Side-chain chemistry at a nanobody interface with a bacterial DUF4325 domain

The site posed a problem of mixed chemistry. Its helices presented aliphatic and aromatic side chains among acidic and basic ones, so a binder had to cover nonpolar surface while accommodating charges of both signs. The target was a bacterial DUF4325 domain-containing protein, and the binder a nanobody. All structures and binding effects described here were computed, and none was measured.

Target sequence: MNENEILIKVFDIAKVDFVGSRFAGEEIRKIIDSAISKNKKAILDFENISGITQSFGDEIIGIYIRAFGIDFVKNNIEIINANDKIRTILNSVANYSKKLRKTA

Starting nanobody: QVQLQESGGGLVQAGGSLRLSCAGSGRTSDIIFTAWFRQAPGKEREFVSSIILSGGITVYRDSVKGRFTIARDNAANAVYLQMNSLKPEDTAVYYCAALLRGSRGLYWGQGTQVTVSS

Co-folded model of the target and the binder:
Amino acid sequence: MNENEILIKVFDIAKVDFVGSRFAGEEIRKIIDSAISKNKKAILDFENISGITQSFGDEIIGIYIRAFGIDFVKNNIEIINANDKIRTILNSVANYSKKLRKTA
Amino acid sequence: QVQLQESGGGLVQAGGSLRLSCAGSGRTSDIIFTAWFRQAPGKEREFVSSIILSGGITVYRDSVKGRFTIARDNAANAVYLQMNSLKPEDTAVYYCAALLRGSRGLYWGQGTQVTVSS
Repeated sequence: MNENEILIKVFDIAKVDFVGSRFAGEEIRKIIDSAISKNKKAILDFENISGITQSFGDEIIGIYIRAFGIDFVKNNIEIINANDKIRTILNSVANYSKKLRKTA
Repeated sequence: QVQLQESGGGLVQAGGSLRLSCAGSGRTSDIIFTAWFRQAPGKEREFVSSIILSGGITVYRDSVKGRFTIARDNAANAVYLQMNSLKPEDTAVYYCAALLRGSRGLYWGQGTQVTVSS
């Protein structure tokens, strides 16, 4: 853990193992915003999370892709301890967000 | 629903400056971010700059970094793009766009023409 990174344990904020709402995502996004504004990488830790919805994924990743592009997100947000179901949903969110950024 | 209106475009000589404004009406309190895109004739629309309003976090296309500044005008409920050291390759229609809370897609303005002559 270094001073250039902020660890965000999703379970500690959501308090549930299946995270399904934009509201929970908005709370995490506020922490991500704070990390980025301090020039720190946000590390989203999905330990103890069994699943997420696309709405939650959109709040924590999709919005940033639409606002800043995929390369910014890759450099500033990292996902750890996510199971395959979670990664599949986040990839789906990333793909449609890239499309929306270009075609909108 | 939100409506966006760009203003401030025009004709300027290379090296000059312009300031674009994106004024919003409607559900403007629900805007999460505002962005500027541009499109030259025959080319794909390209990202220029964006700002996430809650944190003031900004990102710029590499080719405009250091020359363009995006900022929020708190009093006018608007976002502006200050464009300095303009080059002929900056010539395009500039569009502002916004994402509202809960929406997947962007709301777009009609665009404003910027023409930089050499």

Residues were numbered sequentially along each chain, without an antibody numbering scheme. In the starting model, I32 and F33 of CDR1 and L99 of CDR3 met the target's I63, while S50, I52, I57 and V59 of CDR2 surrounded the target's F68. The nanobody's R101 paired with the target's E26. This was the initial working design, and each variant was built on and compared with the working design of the time.

With I32R+R104G, predicted affinity was far lower. The nanobody's I32 had rested against the target's I63, and R104, in CDR3, had lain along the target's Y96 and L100. No reliable pose emerged for the variant. Placing a charge at a nonpolar contact and removing a long side chain were both plausible causes.

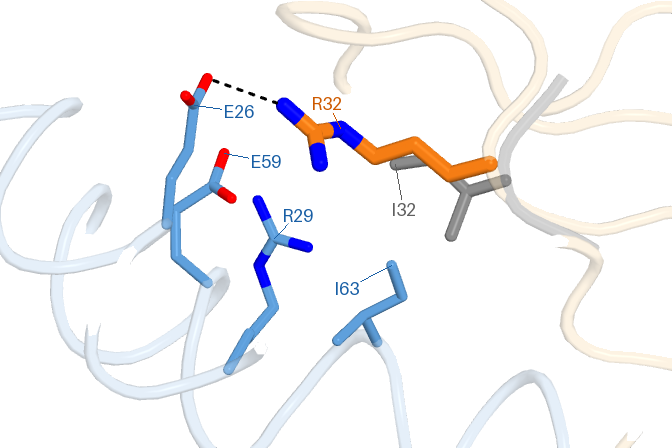
The I32R mutation near target E26, R29, E59 and I63, with the old side chain gray, the new one orange and target residues blue. The close-ups each come from a single predicted structure, whose polar contacts are dashed; the text follows the consensus of the predictions, so the two can differ.

G55E+R104Y was predicted to be beneficial and became the working design. In CDR2, where glycine had made no lasting contact, glutamate reached the target's D33, S34 and S37 and hydrogen-bonded to S37. Y104 kept the arginine's contacts, including a backbone hydrogen bond to the target's R66, and added contact with D58 and a hydrogen bond to R22. Both mutations extended the interface, so neither could be credited alone.

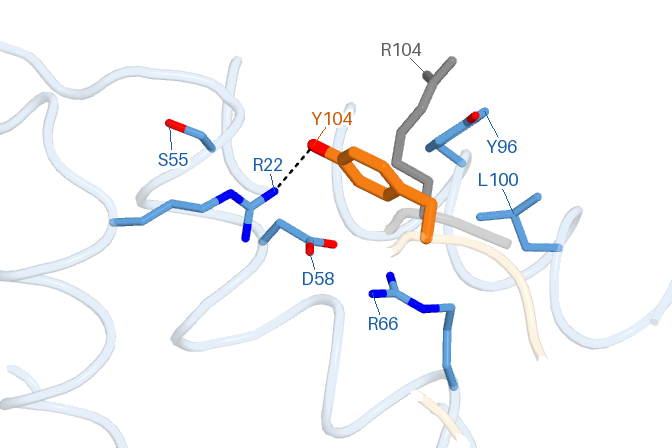
R104Y beside target R22, S55, D58, R66, Y96 and L100.

Predicted affinity decreased with E55Q+T58Q. Glutamine at 55 still touched the target's D33 and S37, but lost S34 and the hydrogen bond. Position 58 of CDR2 only grazed the target's F68 with either residue, making the poorer fit at 55 the likelier explanation.

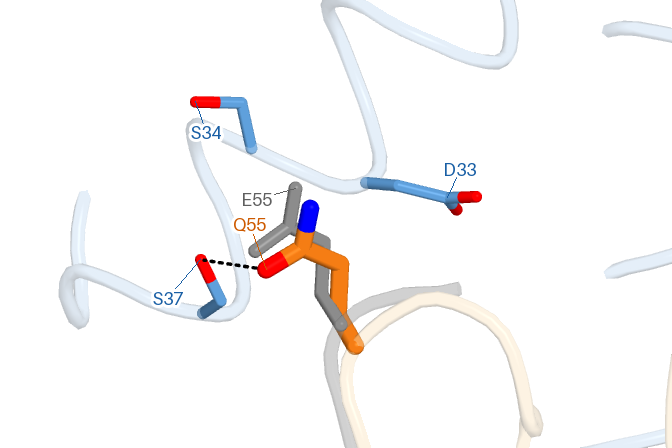
E55Q with target D33, S34 and S37.

I52D+V59I was computed to be strongly unfavorable. I52 had contacted the target's Y64, A67 and F68, and V59 its F68 and F72, but the variant could not be placed with confidence. Burying a carboxylate among nonpolar groups is costly, which made aspartate the more suspect mutation, although the larger isoleucine might also have crowded the rings.

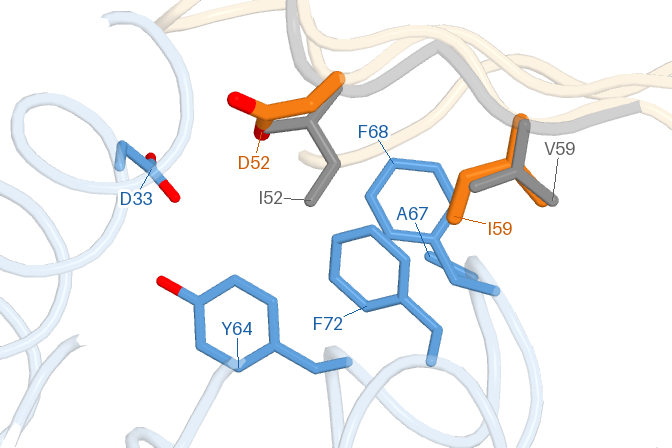
I52D+V59I laid onto the earlier pose, with target D33, Y64, A67, F68 and F72.

For E55G+Y104I, predicted affinity was lower. Glycine retained only a faint contact with the target's S37. Isoleucine preserved the contacts with the target's R66, Y96 and L100 but reached neither R22 nor D58. The variant thus surrendered nearly everything G55E+R104Y had added, suggesting that those contacts mattered.

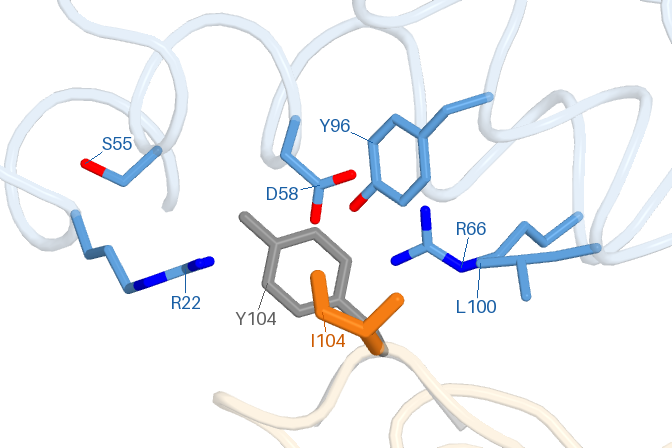
Y104I among target R22, S55, D58, R66, Y96 and L100.

F33P+I57V brought a large decrease in predicted affinity. F33 had spanned the target's I63, R66 and A67, and I57 its D33, I36, S37 and F68. The nanobody adopted a different pose, in which proline made no stable contact and valine merely brushed the target's A104. Shrinking two central hydrophobic residues probably undermined the original arrangement.

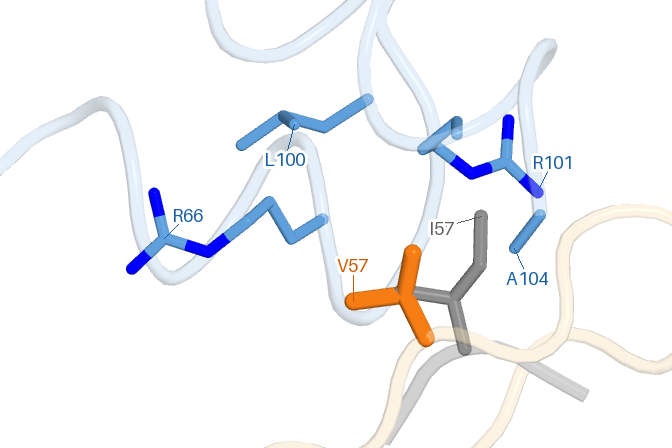
I57V, with the old binder laid onto the new pose, and target R66, L100, R101 and A104.

T58Q+L99P was predicted to be neutral and was not retained. Q58 remained peripheral, and proline touched the target's I63 as leucine had. Elsewhere, the nanobody's D30 formed a salt bridge with the target's R22, while the nanobody's R101 paired with E59 but also approached the like-charged R22. Leucine was evidently replaceable at 99, and additional salt bridges did not guarantee a predicted gain.

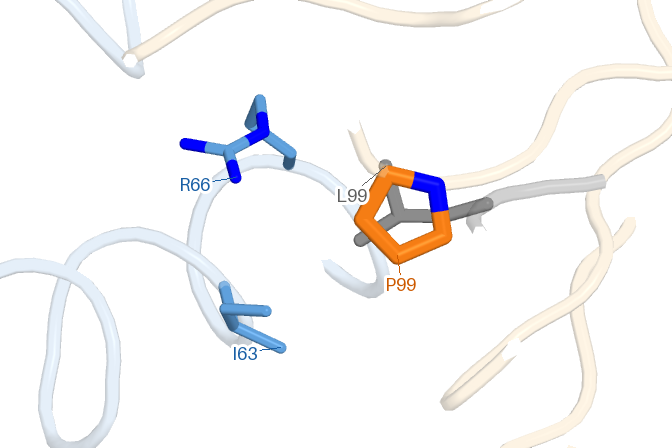
L99P next to target I63 and R66.

Predicted affinity was much lower for S103F+Y104T. Position 103 of CDR3 hardly met the target's R66 as either serine or phenylalanine. Threonine at 104 kept the backbone hydrogen bond but lost the target's R22, D58, Y96 and L100. A short side chain apparently could not cover this surface, and the ring next door offered no substitute.

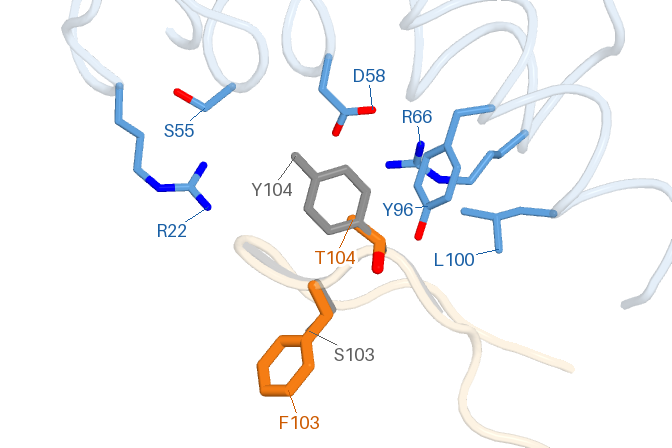
S103F+Y104T with target R22, S55, D58, R66, Y96 and L100.

I52L+L53F increased predicted affinity, and both CDR2 mutations were carried forward. Leucine at 52 stayed against the target's Y64 and F68 but no longer met A67, and position 53 had no persistent target contact before or after. The contacts did not explain the gain.

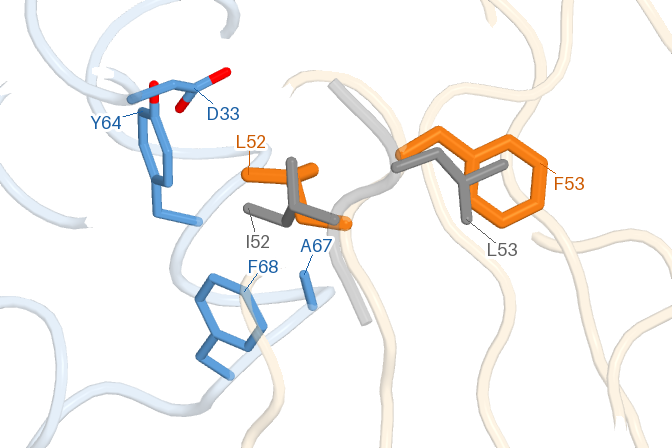
I52L+L53F near target D33, Y64, A67 and F68.

F33L+Y104I was predicted to be highly deleterious. In the working design, F33 met the target's R66 and A67, and Y104 engaged R22, D58, R66 and Y96. Without the two rings, the pose became uncertain. Y104I had earlier accompanied a smaller loss, hinting that leucine was a poor replacement at 33, though the backgrounds differed.

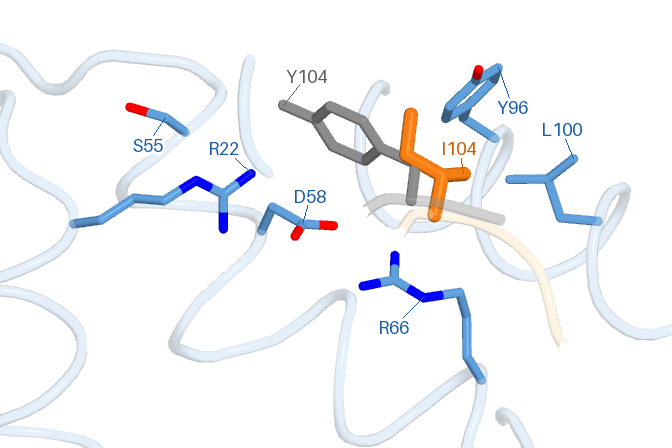
The Y104I mutation with target R22, S55, D58, R66, Y96 and L100.

With E55Y+I57W, predicted affinity decreased sharply. E55 had lain across the target's D33, S34 and S37, with I57 fitted among D33, I36 and F68. The variant yielded no dependable pose. Tryptophan may have been too bulky for the space isoleucine occupied, but the two mutations were not tested separately.

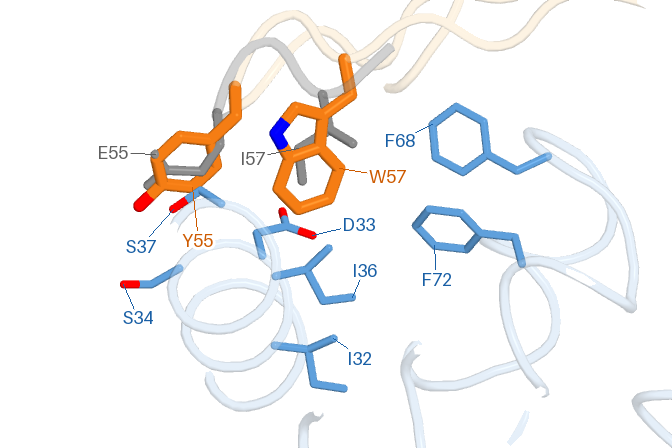
E55Y+I57W beside the target's I32, D33, S34, I36, S37, F68 and F72.

E55S+R101Y was computed to be very unfavorable. Serine reached only the target's D33. Tyrosine at 101 exchanged the salt bridge with the target's E26 for packing and hydrogen bonds with R22 and E59. Meanwhile, the nanobody's L52 lost the target's Y64, and L99 lost I63. The new polar contacts seemed insufficient to offset the thinner packing elsewhere.

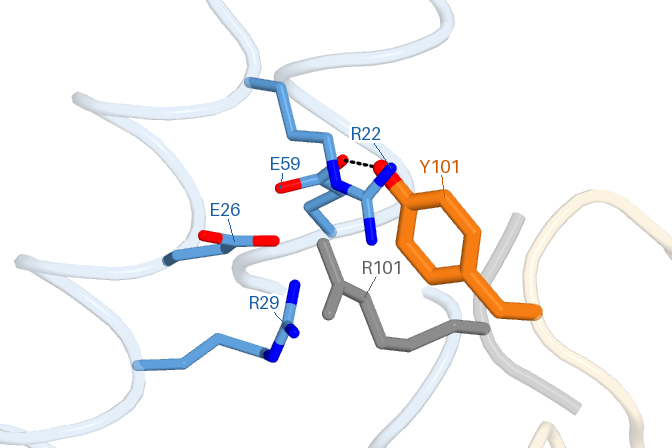
R101Y with target R22, E26, R29 and E59.

Predicted affinity was also far lower with I32L+S50A. Leucine only skimmed the target's R29 and I63, whereas isoleucine had sat firmly against I63. Alanine still met the target's F68 but lacked the hydroxyl that had bonded to the backbone of A67. Both mutations were conservative, so this region appeared to depend on precise shape, hydrogen bonding or both.

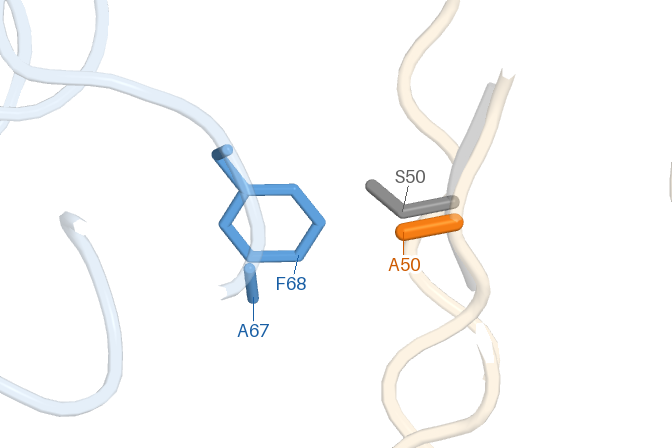
S50A against target A67 and F68.

L99D+G105Q, both in CDR3, was predicted to be beneficial and gave the next working design. Aspartate traded leucine's contact with the target's I63 for a salt bridge with R66, while Q105, unlike glycine, lightly touched L100. The loop's other contacts shifted too: Y104 gained the target's S55 but lost its packing with Y96 and backbone bond to R66, and the nanobody's L106 gained R66 and L100. Charge pairing was a plausible source of the gain, though inseparable from this rearrangement.

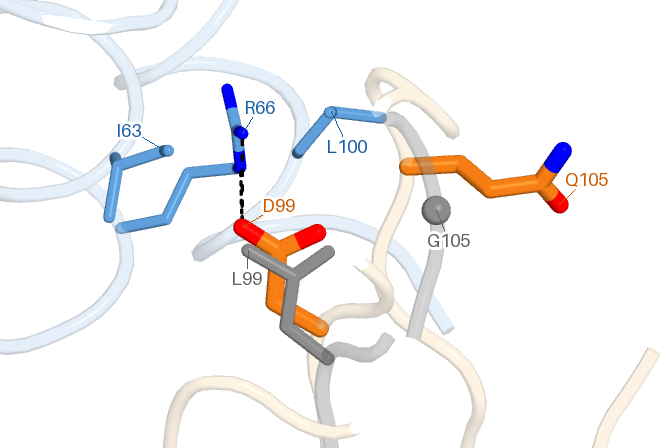
L99D+G105Q with target I63, R66 and L100.

Predicted affinity was higher with E55Y+D99E, which was adopted in turn. Tyrosine covered the target's D33, S34 and S37 as glutamate had, perhaps more comfortably without a negative charge beside D33. E99 preserved the salt bridge with R66, and Y104 gained packing and a hydrogen bond with the target's E59. The nanobody's L106 left R66, and its R101 lost both the pairing with E26 and the proximity to R22. That salt bridge therefore seemed dispensable, and the tolerance of Y55 here pointed to I57W as the likelier problem earlier.

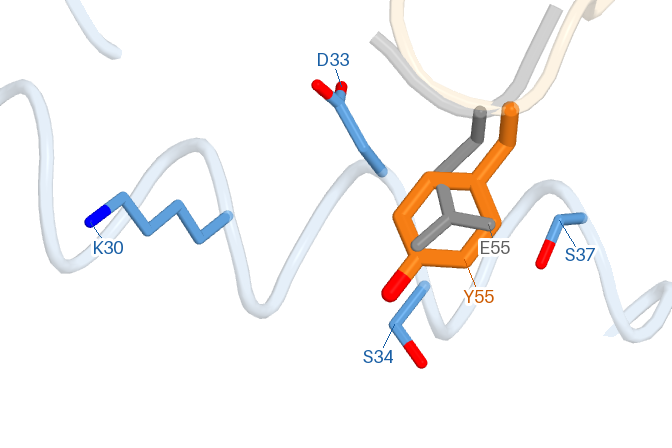
E55Y alongside target K30, D33, S34 and S37.

L52S+E99L was computed to be strongly deleterious. Serine scarcely reached the target's F68, and leucine at 99 returned to I63 at the expense of the R66 salt bridge. The nanobody's F33, S54 and Y104 lost packing with the target's I63, D33 and S55, respectively, although framework R45 gained A104. Either mutation could have loosened the interface.

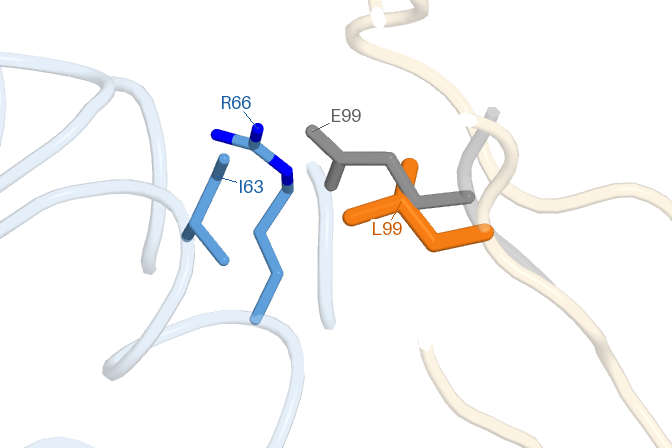
E99L with target I63 and R66.

The best design overall was therefore the one obtained with E55Y+D99E. It differed from the start by I52L+L53F+G55Y+L99E+R104Y+G105Q, had far higher predicted affinity and was modelled with a confident interface.

Final nanobody: QVQLQESGGGLVQAGGSLRLSCAGSGRTSDIIFTAWFRQAPGKEREFVSSILFSYGITVYRDSVKGRFTIARDNAANAVYLQMNSLKPEDTAVYYCAAELRGSYQLYWGQGTQVTVSS

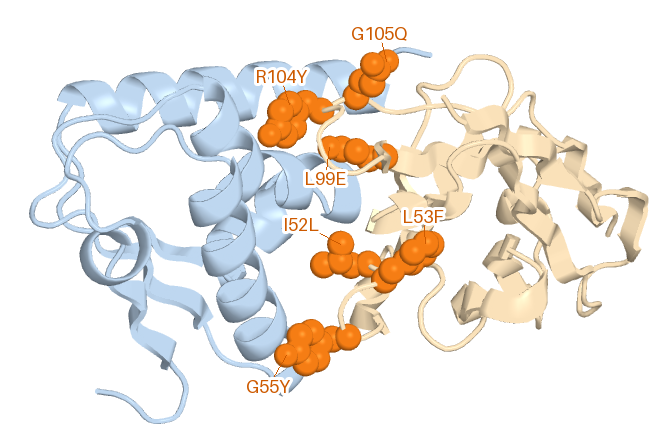
The final complex, with the target pale blue, the nanobody pale orange and side chains that differ from the start as orange spheres.

Taken together, and allowing that mutations always came in pairs, the predictions favored a closely fitted hydrophobic center. This comprised the nanobody's I32 and F33 over the target's I63, and L52, I57 and V59 around its F68, with the S50 hydroxyl bonded to the target's A67 backbone. Around that center, they favored a side chain at 55 able to span the target's D33, S34 and S37, an acid at 99 facing R66, and tyrosine at 104 against S55, D58 and E59. The nanobody's L106 and framework F37, F47 and W108 completed the modelled interface around the target's R101. The predictions argued against charged or small polar residues at 52, replacement of I32 or F33, a change of size at 57, and short or aliphatic side chains at 104.